Mutating a minibinder against a PemK/MazF family toxin

The target was a PemK/MazF family toxin from a type II toxin-antitoxin system of Candidatus Desantisbacteria.

Target sequence: MQYMITFRQGEVIFVPFPFSDQTTAKQRPAVIVSSNEYNSSRADVIIAAITSVVRVIWIGDYRLRDWKEAGLVKPSVAKATLATIDKDMIKRKLGILTQTDLDGLSKSLIKVIEFKRV

Starting binder, 81 residues: SEEELLNLILEFLKSKLPENTAMALLWYIDEVVEEEPGLTAVEAARKYAELVAEEMKEMGKPITEEEYQELLRKAEEIASQ

Predicted starting complex, target first:
């Protein structure tokens, strides 16, 4: 196994785009949103897409405050576009979200996936 | 091919910037180009070169006119294949 790098929640990574199993396409940044318990026990992680071309903010989208500290070069948004990807698809780590941004993203994603009794 | 073009741009940026920065900047530039509808392959190549020059200037590392023209020529050549 060539997993020399541990994968932690909040890490900003490069993965193939689209987030399907096509491996030769362009690479895009994403943030690992799955818990560290999930990440350590499985061959995959769950990610949220990141974009710097910001036109519309939808429910679940979170505008990163500290994008520079996360290794990005432009103001960026983490989107509620989630995917499960194999760890082998991760090409590079750029950085990690600050705690402020991880907390903000958590609050945004809860709006999308929160279960309610009818 | 688009892969050849992106590799040309990446190698140019890596000659000027640390690799992670070059990769992050290429991704931004590519995202900007992809958002512009209706570009031909040659028009996209020009836009890549223009954005490289603009972004390097914003980073305080402007490229020379000679470097820009050489990058533009190579990018257009690749796009014309």
């Amino acid at each position: 196994m060539q997993y020399m790098i541990t994968f932690r929640q909040g890490e900003v990574i490069f993965v193939p785009f689209p987030f399907s199993d096509q491996t030769t396409a362009k690479q895009r940044p994403a943030v690992i949103v799955s818990s560290n318990e999930y990440n350590s026990s499985r061959a995959d992680v769950i990610i949220a897409a990141i974009t710097s071309v910001v036109r519309v903010i939808w429910i679940g989208d979170y505008r990163l405050r500290d994008w520079k500290e996360a290794g990005l070069v432009k103001p960026s948004v983490a989107k509620a576009t989630l995917a499960t990807i194999d760890k082998d698809m991760i090409k590079r780590k750029l950085g990690i979200l600050t705690q402020t941004d991880l907390d903000g993203l958590s609050k945004s994603l809860i709006k999308v996936i929160e279960f309610k009794r009818v | 091919s688009e892969e050849e073009l992106l590799n040309l741009i990446l190698e140019f940026l890596k000659s000027k910037l640390p690799e992670n920065t070059a990769m992050a900047l290429l991704w931004y530039i590519d995202e900007v180009v992809e958002e512009e509808p209706g570009l031909t392959a040659v028009e996209a190549a020009r836009k890549y070169a223009e954005l490289v020059a603009e972004e390097m200037k914003e980073m305080g590392k402007p490229i020379t006119e000679e470097e820009y023209q050489e990058l533009l020529r190579k990018a257009e050549e690749i796009a014309s294949q």

The site on the target spanned strands and loops. It included nonpolar side chains (F14, F17, P29, L72, V73, L94), a loop stretch of T51, S52 and V53, and several basic residues (K26, R28, R55, K74, R92). The binder faced it mainly with helix 2. Nothing was measured in the lab: structures were computed, and each effect was judged from the predicted interface.

Trial 1 made E34→A in helix 2 of the starting binder, and it was predicted to be tolerated. The glutamate had formed salt bridges with target K26 and R28, while alanine made no steady contact, so those bridges appeared dispensable. The starting sequence remained the working design.

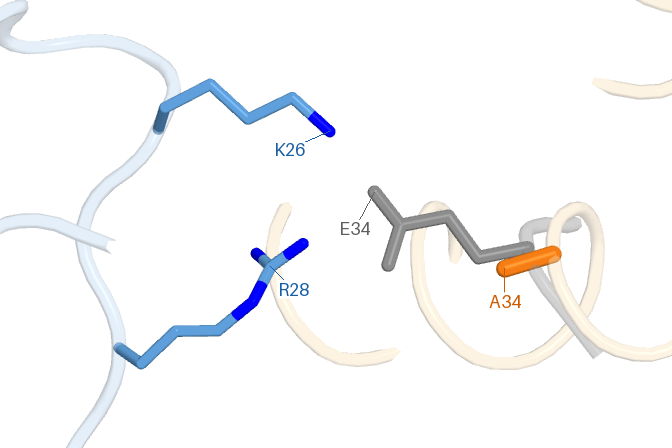
Binder E34→A beside target K26 and R28, with the old side chain gray, the new one orange and target residues blue. These views use one predicted model apiece and draw its polar contacts as dashes; some don't hold up in repeat predictions, and the text doesn't count them.

Trial 2 paired L6→W in helix 1 with Y28→L in helix 2, and came out behind in the prediction. Tryptophan kept the contact with target K26 and added packing and a backbone hydrogen bond at A25. Leucine still touched target K74 but lost tyrosine's contact with S52, and binder E2 and E34 stopped resting against target K26. Neither mutation could be blamed alone, and both were dropped.

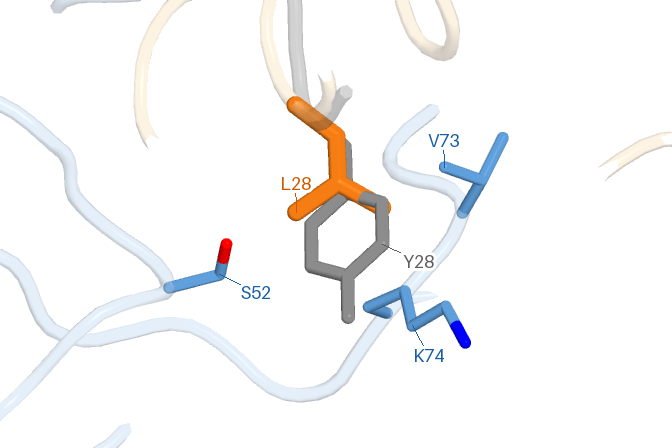
Binder Y28→L with target S52, V73 and K74.

Trial 3 introduced E31→Q and V32→T in helix 2, a pair computed to be neutral. Glutamine only grazed the target, giving up the glutamate's hydrogen bonds to target T51 and the S52 backbone. Binder position 32 had little contact either way. The contacts did not explain why losing those bonds cost so little. The working design stayed as it was.

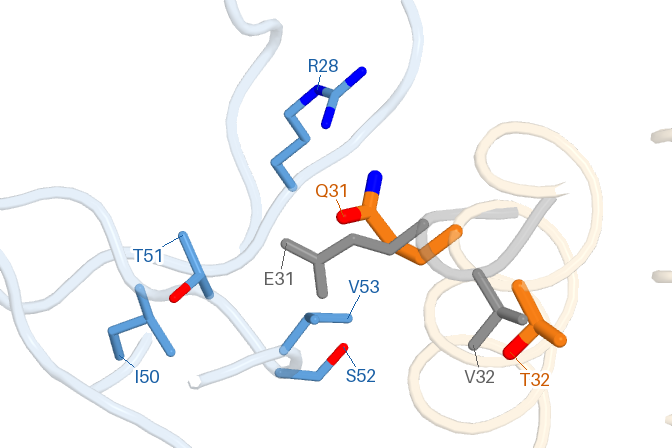
Binder E31→Q and V32→T with target R28, T51, S52 and V53.

In trial 4, A24→L in helix 2 was predicted to boost binding. Alanine had reached only target V73, whereas leucine lay against F14, P29, L72, V73 and L94. The larger side chain probably filled a hydrophobic hollow that a methyl group had left mostly empty. Binder E31 also gained a hydrogen bond to the target V53 backbone. L24 entered the working design.

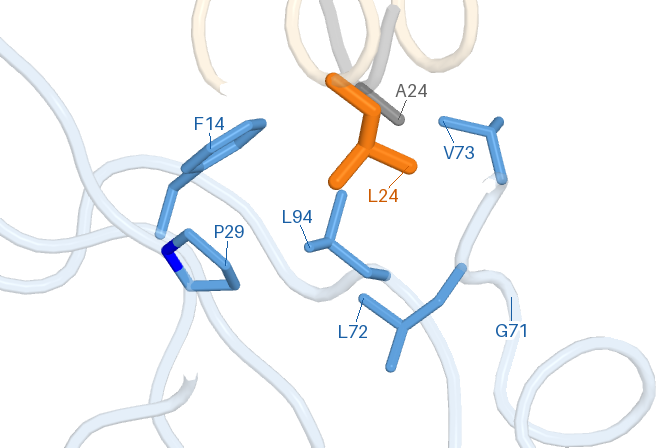
Binder A24→L among target F14, P29, L72, V73 and L94.

Trial 5 combined L24→M and E31→M, and was predicted to be strongly damaging. Binder M24 touched the same nonpolar residues as leucine. Binder M31 merely leaned on target S52, losing the hydrogen bonds to T51, S52 and V53 and a salt bridge with R28. That polar loss seemed the likelier cause, though the mutations were not separated. Neither was kept.

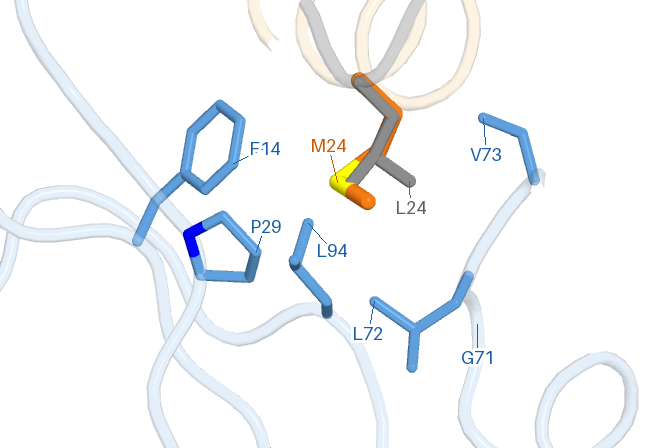
Binder L24→M among target F14, P29, L72, V73 and L94.

For trial 6, E2→N in helix 1 and E35→D in helix 2 left the prediction essentially unchanged. Asparagine gave up a salt bridge with target K26, while the shorter aspartate preserved the contact with target V53 and the bridge to R55. Another charge pair at target K26 thus looked expendable. The pair was not adopted.

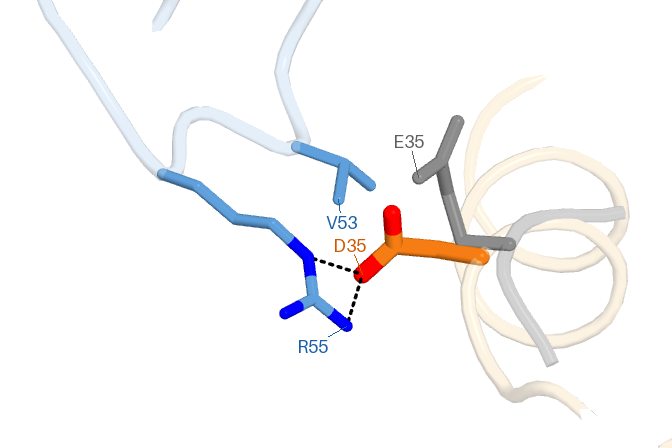
Binder E35→D with target V53 and R55.

Trial 7 tested E3→L in helix 1, which was predicted to be tolerated. The glutamate had no steady partner, and leucine now touched target T23. This added contact at the margin of the site evidently offered little, and the working design kept E3.

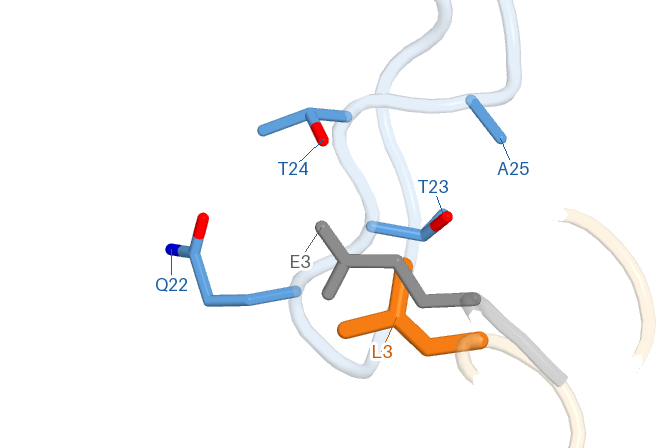
Binder E3→L with target Q22, T23, T24 and A25.

Trial 8, Y28→H in helix 2, came out ahead in the prediction. Histidine retained tyrosine's packing against target S52 and K74 and added a hydrogen bond to S52, although binder E31 lost its bond to the target V53 backbone. A compact ring with hydrogen-bonding nitrogens plausibly suited the serine better than the long phenol did. H28 was carried forward alongside L24.

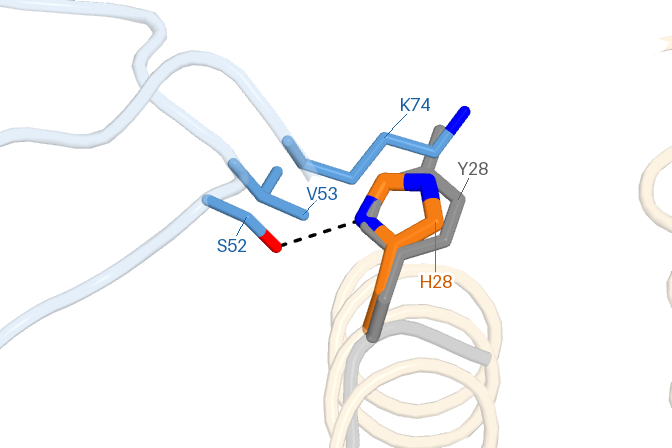
Binder Y28→H with target S52, V53 and K74.

In trial 9, D30→M in helix 2 was computed to be neutral. Methionine stayed against target K26 but could not form aspartate's salt bridges with K26 and R28. Nearby, binder W27 gained contact with target F17 and lost I50, T51 and S52. Gains and losses may have balanced, and the working design was left alone.

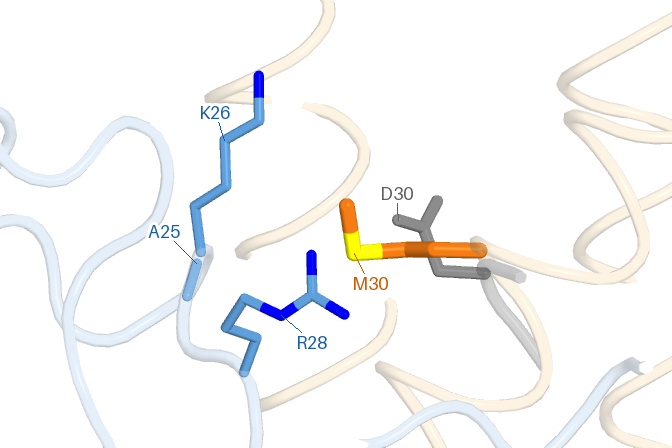
Binder D30→M with target A25, K26 and R28.

Trial 10 made H28→S, which was expected to reduce affinity. Serine still touched target K74 but lost both the packing and the hydrogen bond at S52, and binder E58 lost its salt bridge with target K74. A polar group apparently also needed enough reach to meet the loop. Histidine stayed.

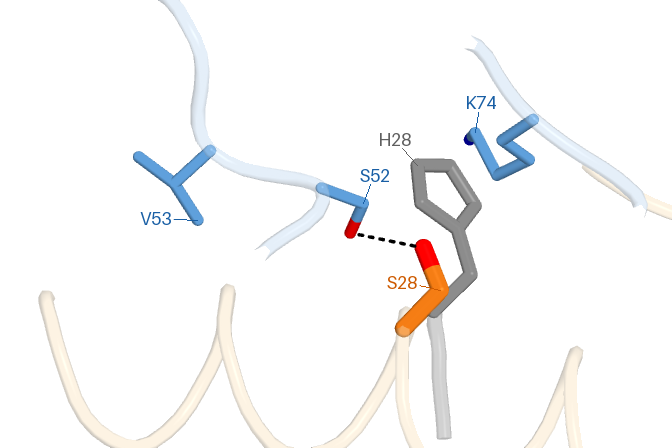
Binder H28→S with target S52, V53 and K74.

Trial 11 joined W27→F with D30→M, both in helix 2, and was computed to be favorable. Phenylalanine kept tryptophan's contacts with target R28 and P29, left I50, T51 and S52, and met F17. Methionine lay against target F17 and K26, while the salt bridges from binder positions 30 and 34 disappeared. Since D30→M alone had been neutral, the smaller ring probably made the difference, perhaps by sharing target F17 with the methionine, but W27→F was never tested alone. Both joined the working design.

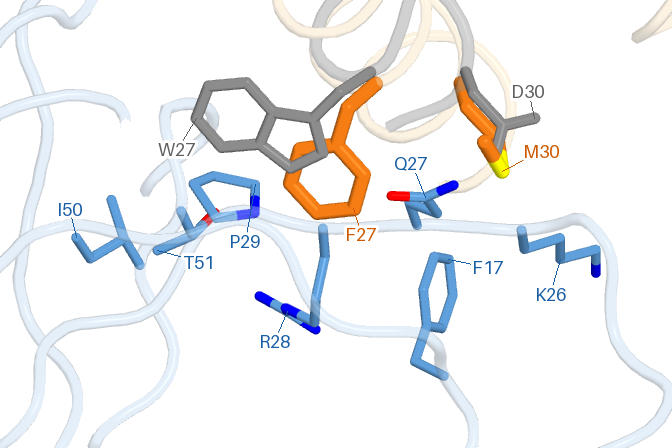
Binder W27→F and D30→M with target F17, K26, R28, P29 and I50.

In trial 12, F27→L was predicted to diminish binding sharply. Leucine held on to target R28 and P29 but no longer touched F17. Hydrophobicity alone seemed insufficient here, and the reach and flat face of an aromatic ring probably mattered. The binder kept F27.

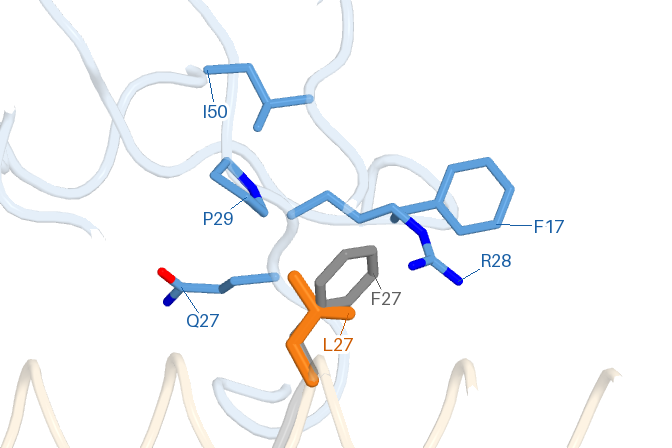
Binder F27→L with target F17, R28 and P29.

Trial 13 tried L24→V, and the prediction was about level with the working design. Valine kept target L72, V73 and L94 but fell short of F14 and P29. New contacts elsewhere, including binder L25 with target V73 and binder N20 with target R92, may have compensated. Leucine was retained.

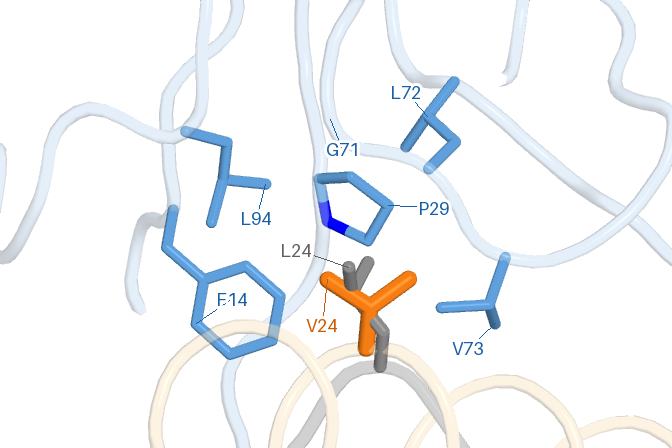
Binder L24→V among target F14, P29, L72, V73 and L94.

Trial 14 made L24→Q and E31→N, together computed to be unfavorable. Glutamine kept most of leucine's neighbors and hydrogen bonded to the target backbone at G71 and V73, but placed an amide among nonpolar groups. Asparagine touched only target V53, with none of the glutamate's hydrogen bonds. Either change could have caused the decline, and both were discarded.

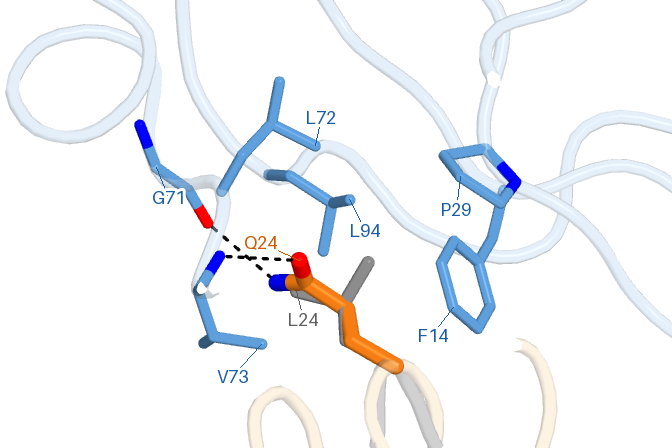
Binder L24→Q among target F14, G71, L72, V73 and L94.

Trial 15 coupled H28→Q with E55→D in helix 3, and came out far behind in the prediction. Glutamine remained against target S52 and K74 but lacked histidine's hydrogen bond, while aspartate preserved the salt bridge with K74. The contacts pointed toward binder position 28, without isolating it or fully explaining so large a drop. Neither mutation was kept.

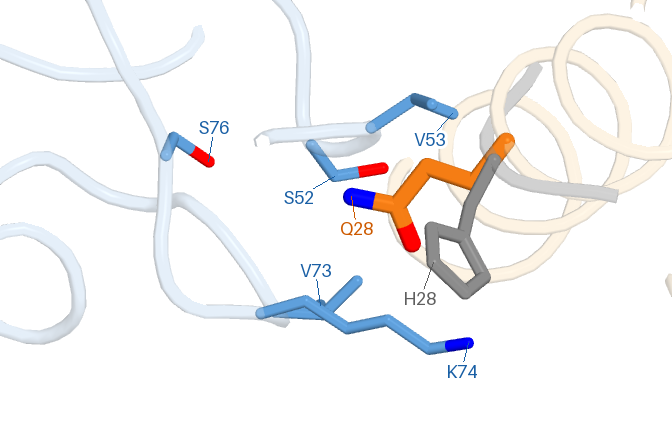
Binder H28→Q with target S52, V53, V73 and K74.

In trial 16, E31→D was expected to reduce affinity greatly. Aspartate kept a hydrogen bond to target T51 and formed a salt bridge with R28, but lost the bonds to the S52 side chain and the S52 and V53 backbone. Binder F27 also parted from target F17. With the charge unchanged, glutamate's extra methylene seemed to be what let it reach into the loop in this design. E31 stayed.

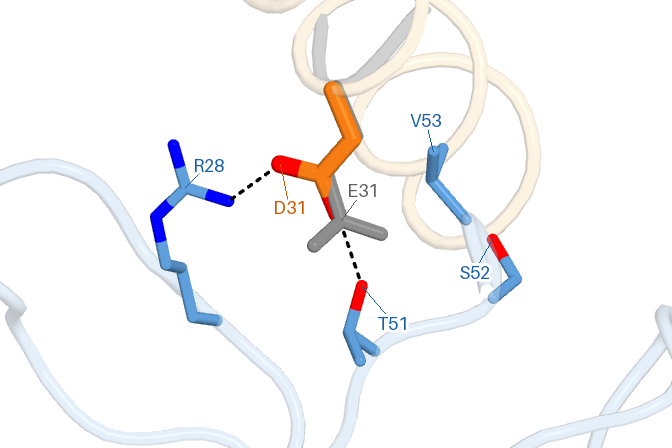
Binder E31→D with target R28, T51, S52 and V53.

Trial 17, E58→D in helix 3, was predicted to be tolerated. The shorter acid lost its salt bridge with target K74, possibly at little cost because binder E55 also paired with that lysine. The working design was unchanged.

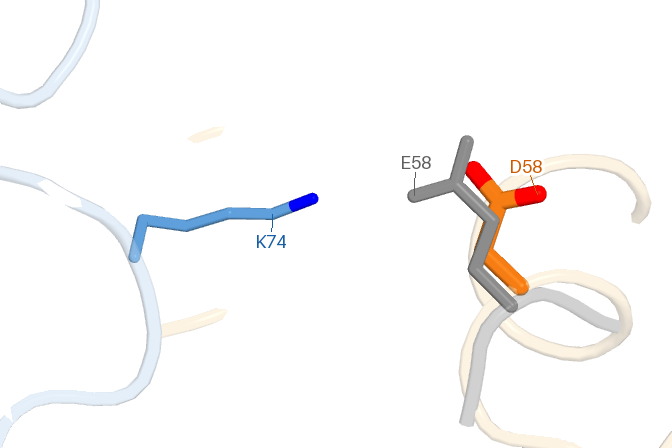
Binder E58→D with target K74.

Trial 18 made F27→E, which was predicted to be severely damaging. The binder shifted on the target, and instead of phenylalanine's partners, target F17, R28 and P29, the glutamate met K79 and hydrogen bonded to T81. A charged group probably could not replace the ring's nonpolar packing. The mutation was rejected.

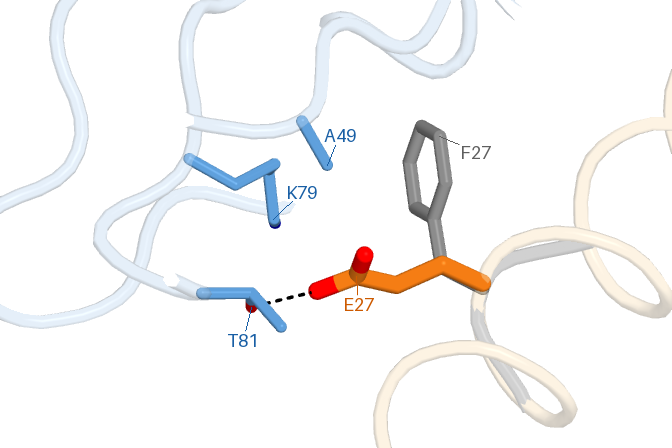
Binder F27→E with target A49, K79 and T81, the old binder laid onto the new pose.

The best design overall was the one from trial 11, carrying A24→L, W27→F, Y28→H and D30→M. It came out far ahead of the start in the prediction, and its interface was modelled with confidence.

Final binder: SEEELLNLILEFLKSKLPENTAMLLLFHIMEVVEEEPGLTAVEAARKYAELVAEEMKEMGKPITEEEYQELLRKAEEIASQ

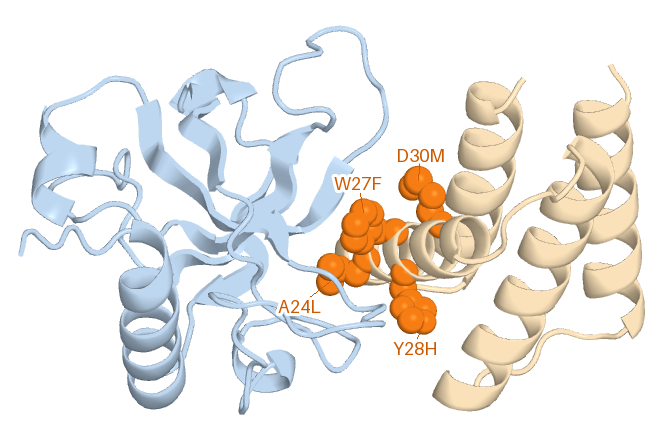
The whole final complex, with the target pale blue, the binder pale orange and side chains that differ from the start as orange spheres.

Against this target, the predictions favored an interface carried by binder positions 24, 27, 28 and 31 of helix 2. Position 24 called for a nonpolar side chain larger than alanine, leucine or valine, against target L72, V73 and L94. Position 27 did best as phenylalanine on target F17, R28 and P29, accompanied by methionine at binder position 30. Position 28 favored histidine, which both touched and hydrogen bonded to target S52. Position 31 favored glutamate bonded to the target loop from T51 to V53, although glutamine had been tolerated alongside V32→T in the starting design.

Individual salt bridges from binder positions 2, 30, 34 and 58 could be given up at little predicted cost. The changes to avoid were leucine or an acid at 27, serine at 28 and probably other replacements that lose its hydrogen bond, and shortening the glutamate at 31 once the surrounding packing was in place.